The target is Ram2 from Saccharomyces cerevisiae, the alpha subunit shared by protein farnesyltransferase and geranylgeranyltransferase type I. The site in question is a helical surface with a mix of charged and hydrophobic side chains.

Target sequence: MEEYDYSDVKPLPIETDLQDELCRIMYTEDYKRLMGLARALISLNELSPRALQLTAEIIDVAPAFYTIWNYRFNIVRHMMSESEDTVLYLNKELDWLDEVTLNNPKNYQIWSYRQSLLKLHPSPSFKRELPILKLMIDDDSKNYHVWSYRKWCCLFFSDFQHELAYASDLIETDIYNNSAWTHRMFYWVNAKDVISKVELADELQFIMDKIQLVPQNISPWTYLRGFQELFHDRLQWDSKVVDFATTFIGDVLSLPIGSPEDLPEIESSYALEFLAYHWGADPCTRDNAVKAYSLLAIKYDPIRKNLWHHKINNLN

The binder is a nanobody, which began as: QVQLVESGGGMVQPGGSLRLSCAASGFFFSIYAMSWVRRAPGKGPEWVSTISGSGGSTSYADSVKGRFTISRDNAKNTLYLQMNSLKPEDTALYYCARDLTTYYDSSGSEFDYWGQGTQVTVSS

Predicted starting complex, target first:
Amino acid sequence: MEEYDYSDVKPLPIETDLQDELCRIMYTEDYKRLMGLARALISLNELSPRALQLTAEIIDVAPAFYTIWNYRFNIVRHMMSESEDTVLYLNKELDWLDEVTLNNPKNYQIWSYRQSLLKLHPSPSFKRELPILKLMIDDDSKNYHVWSYRKWCCLFFSDFQHELAYASDLIETDIYNNSAWTHRMFYWVNAKDVISKVELADELQFIMDKIQLVPQNISPWTYLRGFQELFHDRLQWDSKVVDFATTFIGDVLSLPIGSPEDLPEIESSYALEFLAYHWGADPCTRDNAVKAYSLLAIKYDPIRKNLWHHKINNLN
Amino acid sequence: QVQLVESGGGMVQPGGSLRLSCAASGFFFSIYAMSWVRRAPGKGPEWVSTISGSGGSTSYADSVKGRFTISRDNAKNTLYLQMNSLKPEDTALYYCARDLTTYYDSSGSEFDYWGQGTQVTVSS
């Protein structure tokens, strides 16, 4: 790490804002010096190698400080415009950013900054992004910022080539990973202009197979509902899916409504919710929907009973 | 400042063994897949093997399957290639390369940095 001379710079003191008071209570003298220098250089609009190094030092100790990221971007944009090899310059910045990412995996500013670098890059590469994305998802497969960035990359590069297989692998590893299910839907919505009937049927079979493995897993049920809503014109409400969902609730809809003690256990409360939603869409099956929501409120999901009562009221 | 320094090459008789090492510096080694690539005299580069950043996944060219083993030590920032049952056809300059390919992408490898190589010569 290079040592720069700042003796010509008069540090600017911290200006107090009441909302920032708690963050400043724990400031060291080194932190105060770094921030004072940063405020001075920002006010001078100095876009120099020493300013670049200063932003790196500050990000190391205060990675959530948006103003420093914006200042660093301005420095990088200026210095790359003077560089003989713009691609090499920005690739070095991306390599530095990989290091910061490993130390700060939940920091939103890192991924926003990374997008800005790719937009600036004269020859950006999705392949170059994959190592850091894979590592971050392997570390925390539910990191919503990393998934959001991967989705952005797919759209930015118009490249979905591997995303279905990637989502499938993650679902095989952890069938409860809602982020992987959400990414699988992202693929179907964005990757193709035309989806064949064979592809839709195969996807429905994939969903049903995963539900069969773990019927009380909310992720594939939510995915199934979303898939049908998005492709409804192409799928029609299929009696196969209704018959399938019914197998997870047994005969509960044919029983008299009584106290919760008189009702049997079911394999999936999410199956009952799915069927209620399905039947609520058609006046001919509305009574079945009312009964299904009533059963959810009484026994199978009473924590959300106010939601189920609301749904019943909207049907009537 | 990315540096990849290969070592462990040398002369060996057919059927012999060698272990190549690659010391990596200037980047976070554990986040990148790493590959071995070789160049025989008068020929173009040939991909040999790839290992994922974690070390959990490996792949091999058909010509070396069952004879070569790629491994890594992320605590020491070092990539290895154990080469057994060596043949004269394995004679080449062996390069360590930082690989941007994930094992999900079997269409090809993209290497952004590689070293100077270490010579392996298999002859009687």
């Amino acid at each position: 790490m290079e040592e720069y001379d700042y003796s010509d710079v008069k540090p600017l003191p911290i200006e107090t804002d009441l909302q920032d008071e708690l963050c400043r209570i724990m400031y060291t003298e080194d932190y105060k010096r770094l921030m004072g220098l940063a405020r001075a250089l920002i006010s001078l609009n100095e876009l120099s190698p020493r300013a670049l190094q200063l932003t790196a030092e500050i990000i190391d100790v205060a990675p959530a400080f948006y103003t420093i990221w914006n200042y660093r971007f301005n420095i990088v944009r200026h210095m790359m415009s003077e560089s003989e090899d713009t691609v090499l310059y920005l690739n070095k910045e991306l390599d530095w950013l990989d290091e910061v990412t490993l130390n700060n995996p939940k920091n939103y500013q890192i991924w926003s900054y990374r997008q800005s670098l790719l937009k600036l890059h004269p020859s950006p590469s999705f392949k170059r992004e994959l190592p850091i994305l894979k590592l971050m998802i392997d570390d925390d497969s539910k990191n919503y910022h990393v998934w959001s960035y991967r989705k952005w990359c797919c759209l930015f590069f118009s490249d979905f080539q591997h995303e279905l297989a990637y989502a499938s692998d993650l679902i095989e590893t952890d069938i409860y990973n809602n982020s992987a299910w959400t990414h699988r839907m992202f693929y179907w919505v964005n990757a193709k202009d035309v989806i064949s009937k064979v592809e839709l049927a195969d996807e429905l079979q994939f969903i049903m197979d995963k539900i069969q493995l773990v019927p009380q897993n909310i992720s594939p049920w939510t995915y199934l509902r979303g898939f049908q809503e998005l492709f409804h014109d192409r799928l029609q409400w299929d009696s196969k899916v209704v018959d399938f969902a019914t197998t997870f609730i047994g005969d509960v809809l044919s029983l008299p409504i009584g106290s919760p003690e008189d009702l049997p256990e079911i394999e999936s409360s999410y199956a009952l919710e799915f069927l209620a939603y399905h039947w609520g869409a058609d006046p001919c099956t509305r009574d079945n929907a009312v009964k299904a929501y009533s059963l959810l409120a009484i026994k199978y999901d009473p924590i959300r009973k106010n939601l189920w009562h609301h749904k019943i009221n909207n049907l009537n | 400042q990315v540096q990849l320094v290969e070592s462990g090459g040398g002369m060996v008789q057919p059927g012999g063994s060698l272990r190549l090492s690659c010391a990596a510096s200037g980047f976070f080694f554990s986040i990148y897949a790493m590959s071995w690539v070789r160049r025989a005299p008068g020929k173009g580069p040939e991909w040999v093997s790839t290992i994922s950043g974690s070390g959990g996944s490996t792949s091999y060219a058909d010509s070396v399957k069952g004879r070569f083993t790629i491994s890594r030590d992320n605590a020491k920032n070092t990539l290895y290639l154990q080469m057994n049952s060596l043949k004269p056809e394995d004679t080449a300059l062996y390069y360590c390369a930082r690989d941007l390919t994930t094992y999900y992408d079997s269409s090809g490898s993209e290497f952004d940095y590689w070293g100077q190589g270490t010579q392996v010569t298999v002859s009687s």

Numbering runs sequentially along each chain and follows no antibody scheme. Every structure and binding change below was predicted by computer, not measured. Each round modified the working design, meaning the best so far, and was compared with it.

Round 1 made F28L in CDR1, and predicted affinity rose. The starting nanobody had no reliable placement on the target, whereas the variant settled with Leu28 against the target's Asp98, Glu99 and Leu102. A smaller aliphatic side chain may fit that stretch of helix better than an aromatic ring. This became the working design.

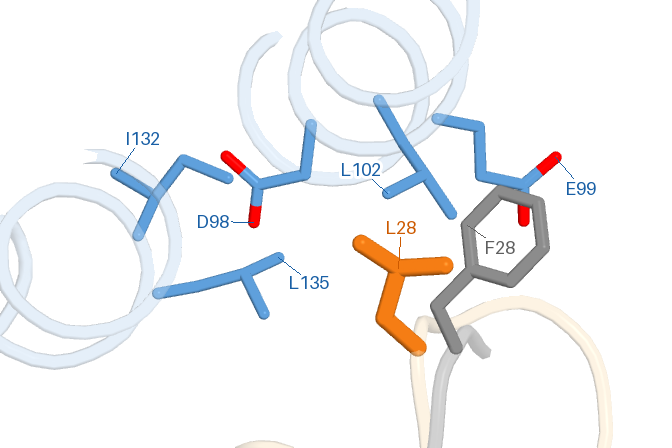
F28L, with the old side chain in gray, the new one in orange, and target residues including Asp98, Glu99 and Leu102 in blue. These views use one predicted model apiece and draw its polar contacts as dashes; the text follows the consensus of the predictions, so the two can differ.

Round 2 paired L28I with T101G in CDR3, and the predicted effect was slightly negative. Leu28 had lain against the target helix, while Thr101 had no consistent partner. The variant could not be placed with confidence and was dropped. Glycine may have loosened the loop, but the two changes cannot be separated.

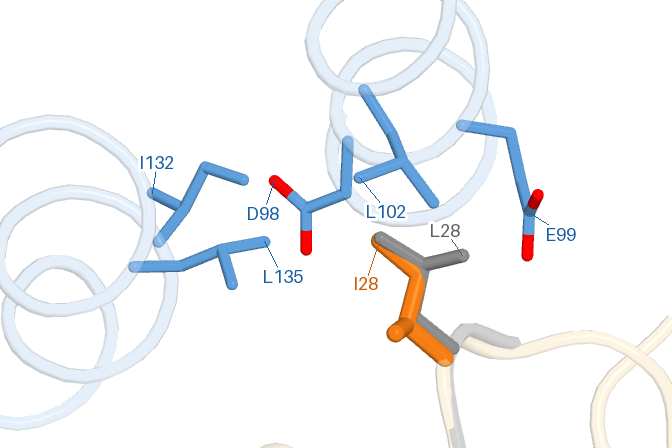
L28I near target residues Asp98, Glu99 and Leu102.

Round 3 combined L28I with I31V, both in CDR1, and was predicted to be harmful. The binder's Ile31 had rested on a hydrophobic patch formed by the target's Pro131, Ile132 and Leu135, and afterwards no clear binding mode remained. Valine is a carbon shorter and might cover that patch less well, though position 28 changed too. Neither change was kept.

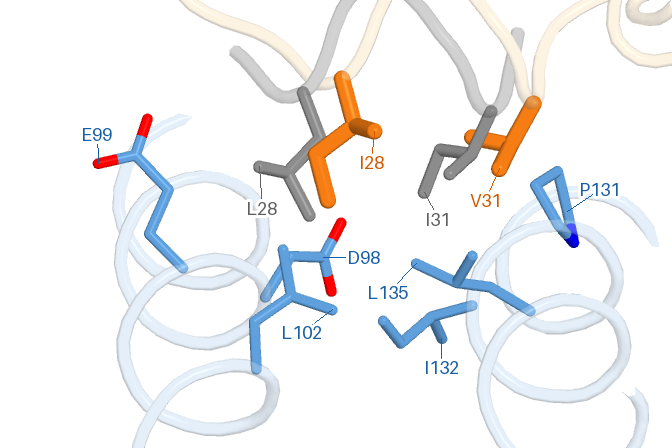
L28I and I31V with target residues Leu102, Pro131, Ile132 and Leu135.

In round 4, L28I came with F111Y in CDR3, and predicted affinity rose slightly. Ile28 met the same target residues as leucine had, and neither ring at position 111 touched the target consistently, so the contacts do not explain the gain. Both changes entered the working design.

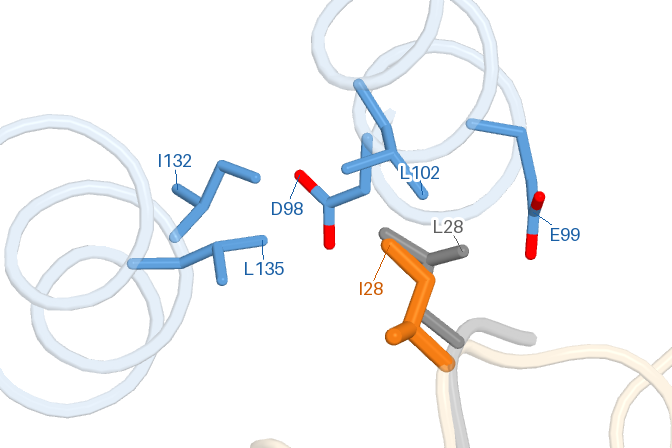
L28I beside the target's Asp98, Glu99 and Leu102.

Round 5 tried I31L with the reversion Y111F, and predicted affinity fell sharply. The arrangement that had held Ile31 against the target's Pro131, Ile132 and Leu135 gave way to an uncertain one. Leucine matches isoleucine in size but branches farther from the backbone, so the patch may be sensitive to shape, although the reversion could have contributed. The pair was discarded.

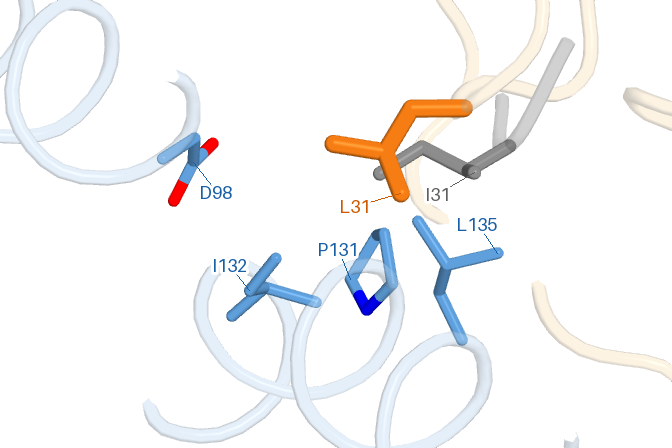
I31L with the target's Asp98, Pro131, Ile132 and Leu135.

Round 6 put G53R into CDR2 along with Y111F, and the predicted effect was negative. Neither position had been in regular contact with the target, and the variant had no dependable pose to inspect. A long, charged arginine may be hard to accommodate in place of glycine, but that is a guess. The working design stood.

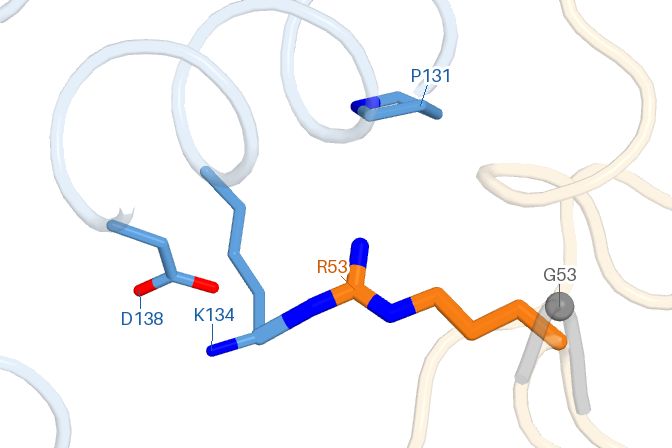
G53R with target residues Pro131, Lys134 and Asp138.

Round 7, F27Y in CDR1 plus Y111F, was predicted to be neutral. Tyr27 only grazed the target's Glu99, as Phe27 had. Elsewhere, the binder's Tyr113 gained contact with target Leu88, while its Tyr104 lost a hydrogen bond to target Asp169, and these shifts may have offset each other. The variant was not adopted, but it suggests that Y111F need not be costly.

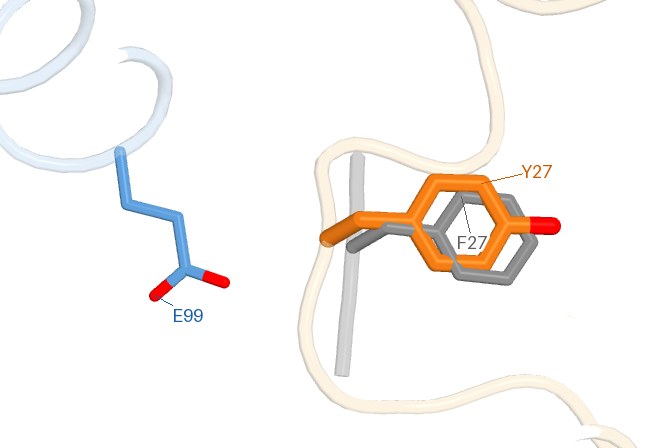
F27Y next to the target's Glu99.

Round 8 made T101E and Y111F, both in CDR3, and predicted affinity fell. Neither original residue had a lasting target contact, and the new placement was unreliable, so the contacts offer no explanation. An extra negative charge might disturb an already acidic loop. These changes were left behind.

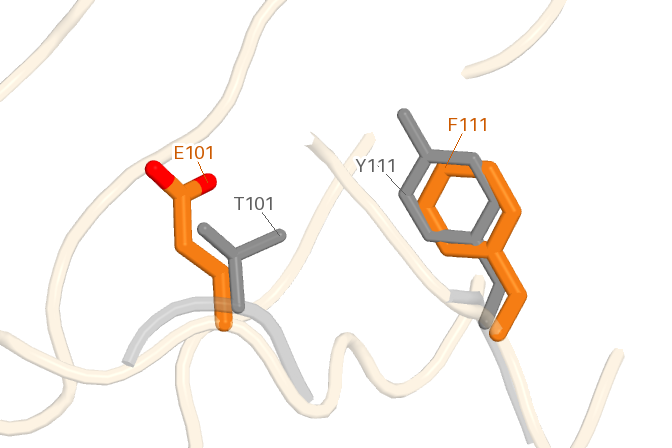
T101E and Y111F, with no target residue near enough to draw.

Round 9 brought Y32W in CDR1 and S52R in CDR2, and the predicted effect was strongly positive. Tyr32 had hydrogen-bonded to the target's Asp98 and leaned on its Pro131. Trp32 gave up that bond and lay against both Arg128 and Pro131 of the target, while the binder's Tyr113 picked up target Leu88. A broad indole ring is well suited to covering a proline and the long side chain of an arginine. Position 52 made no steady contact before or after, which makes tryptophan the more obvious explanation, but it was never tested alone. Both changes were carried forward.

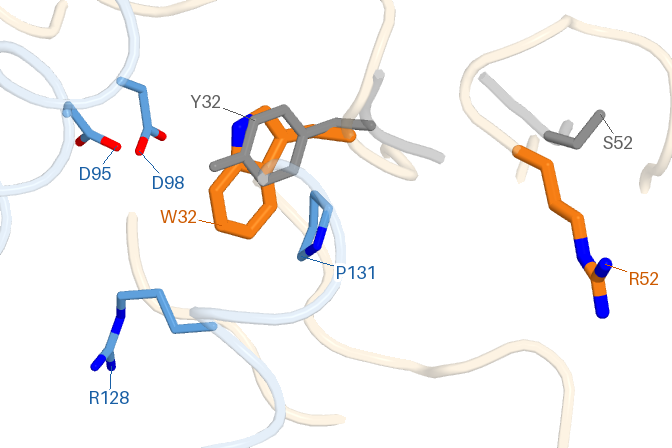
Y32W and S52R with target residues Asp95, Asp98, Arg128 and Pro131.

Round 10 combined the reversions W32Y and R52S with Y111M, and was predicted to be very harmful. Trp32 was no longer there to cover the target's Arg128 and Pro131, and the nanobody had no convincing placement. That agrees with the previous round, though methionine at 111 may have added to the loss. The working design was retained.

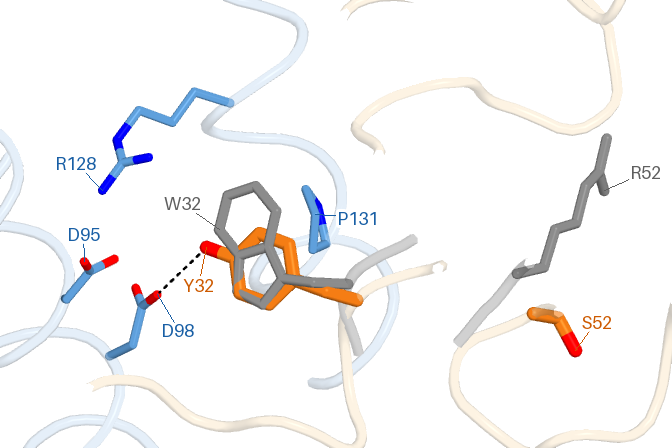
W32Y and R52S with the target's Asp95, Asp98, Arg128 and Pro131.

With R98Y and Y104I in CDR3, round 11 saw predicted affinity fall steeply. The binder's Arg98 had formed a salt bridge with target Asp95, despite sitting near the like charge of target Arg128, and its Tyr104 had rested on target His162. No trustworthy pose remained. Losing the charge pair, the aromatic packing or both could account for this, and the variant was rejected.

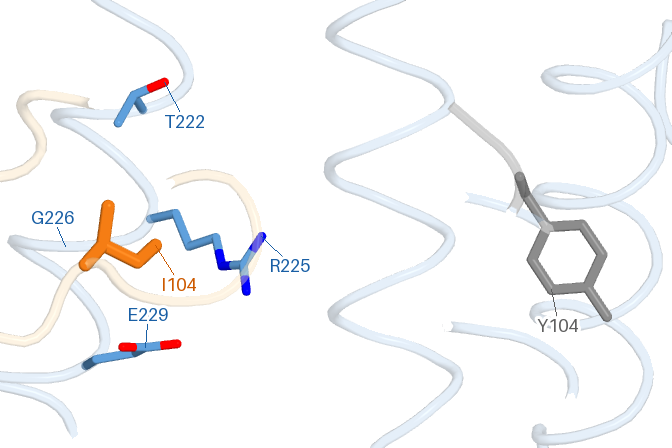
Y104I, with the old binder overlaid on the new pose, near target residues Thr222, Arg225, Gly226 and Glu229.

Round 12 tested I28L with S107L in CDR3, and predicted affinity hardly moved. Leu28 kept isoleucine's partners, and position 107 stayed without a consistent one. The binder's Gln1 gained a hydrogen bond to target Lys92 and its Ile31 picked up target Ile132, but its Tyr113 left target Leu88. Leucine and isoleucine looked roughly interchangeable at 28, and the working design stayed as it was.

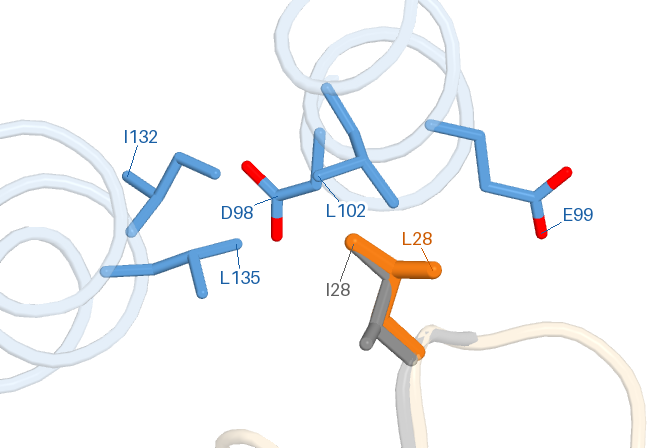
I28L alongside target residues Asp98, Glu99 and Leu102.

Round 13 made T102M and Y103P in CDR3, which were predicted to be harmless but no improvement. Thr102 had touched the target's Lys127 and Leu130, and Met102 kept only Leu130. Position 103 had no regular contact either way. The backbone of binder Tyr104 gained a hydrogen bond to target His162, and the binder again gained Ile31 packing on target Ile132 while losing Tyr113 packing on target Leu88. The trade appeared even and was not kept.

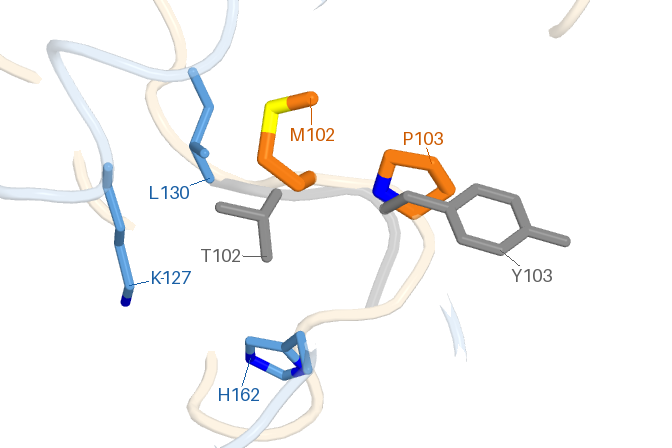
T102M and Y103P with the target's Lys127, Leu130 and His162.

Round 14 made T102F alone, and the predicted effect was strongly negative. Where threonine had fitted against the target's Lys127 and Leu130, phenylalanine left the complex without a well-defined arrangement. Methionine had been tolerated, at least alongside Pro103, so the rigid bulk of the ring is a likelier problem than hydrophobicity. Thr102 stayed.

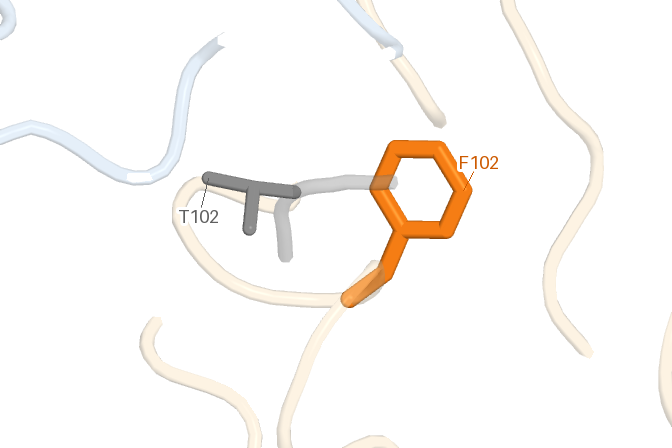
T102F, with the old binder overlaid on the new pose and no target residue close enough to draw.

Round 15 combined I28L, G53S and T102N, one in each CDR, and was predicted to be helpful. Leu28 held the same contacts as Ile28, Ser53 had no steady partner, and Asn102 only brushed the target's Lys127 and Leu130. The binder's Tyr104 gained a backbone hydrogen bond to target His162 and packing against target Asp169. Its Ile31 also reached target Ile132, while its Leu100 lost contact with target Arg128. CDR3 may have settled in a way that seated Tyr104 better, but no single change can take the credit. All three joined the working design.

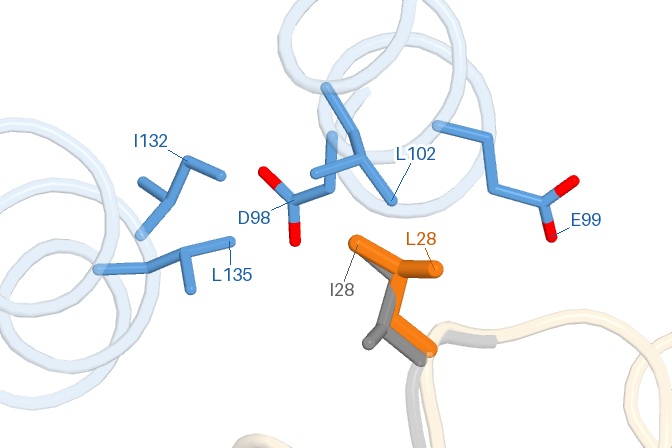
I28L with the target's Asp98, Glu99 and Leu102.

Round 16 introduced S59Y in CDR2, and predicted affinity fell a long way. Ser59 had made no stable target contact and the variant could not be placed reliably, so the contacts leave this loss unexplained. Serine was kept.

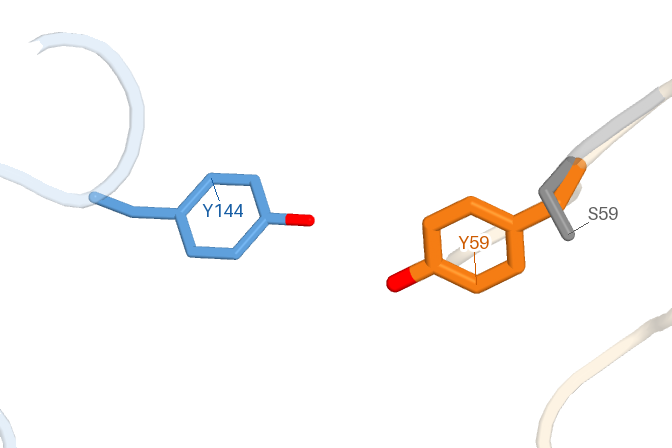
S59Y, with the old binder overlaid on the new pose, near the target's Tyr144.

The best design overall came from round 15 and differed from the start by F28L, Y32W, S52R, G53S, T102N and F111Y. Its predicted binding was far better than the starting nanobody's, although confidence in the modelled interface was only moderate.

Final sequence: QVQLVESGGGMVQPGGSLRLSCAASGFLFSIWAMSWVRRAPGKGPEWVSTIRSSGGSTSYADSVKGRFTISRDNAKNTLYLQMNSLKPEDTALYYCARDLTNYYDSSGSEYDYWGQGTQVTVSS

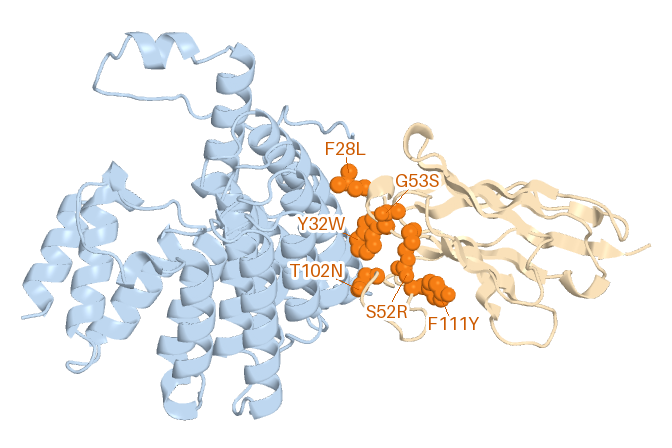
The whole final complex, with the target in pale blue, the binder in pale orange and the side chains that differ from the start as orange spheres.

For this target, the predictions favor a hydrophobic CDR1 and a CDR3 that supplies charges and tyrosines. In CDR1, that means an aromatic ring at 27, leucine or isoleucine at 28 against target Asp98, Glu99 and Leu102, and isoleucine at 31 on target Pro131, Ile132 and Leu135. Tryptophan at 32, introduced together with Arg52, covers target Arg128 and Pro131.

In CDR3, the modelled salt bridges run from binder Arg98 to target Asp95, from binder Asp105 and Glu110 to target Lys127, and from binder Asp112 to target Arg128. The binder's Tyr104 lies along target His162, Ala165, Tyr166 and Asp169, and its Tyr113 meets target Leu88 and Asp95, each combining packing with hydrogen bonding. The acidic residues and Tyr113 were never varied, so their value is inferred from the structure alone.

The predictions argue against phenylalanine at binder positions 28 and 102 and tyrosine at 59. Less firmly, because the changes came in pairs, they also disfavor valine or leucine at 31, arginine at 53, glutamate at 101, and giving up Arg98 and Tyr104 together.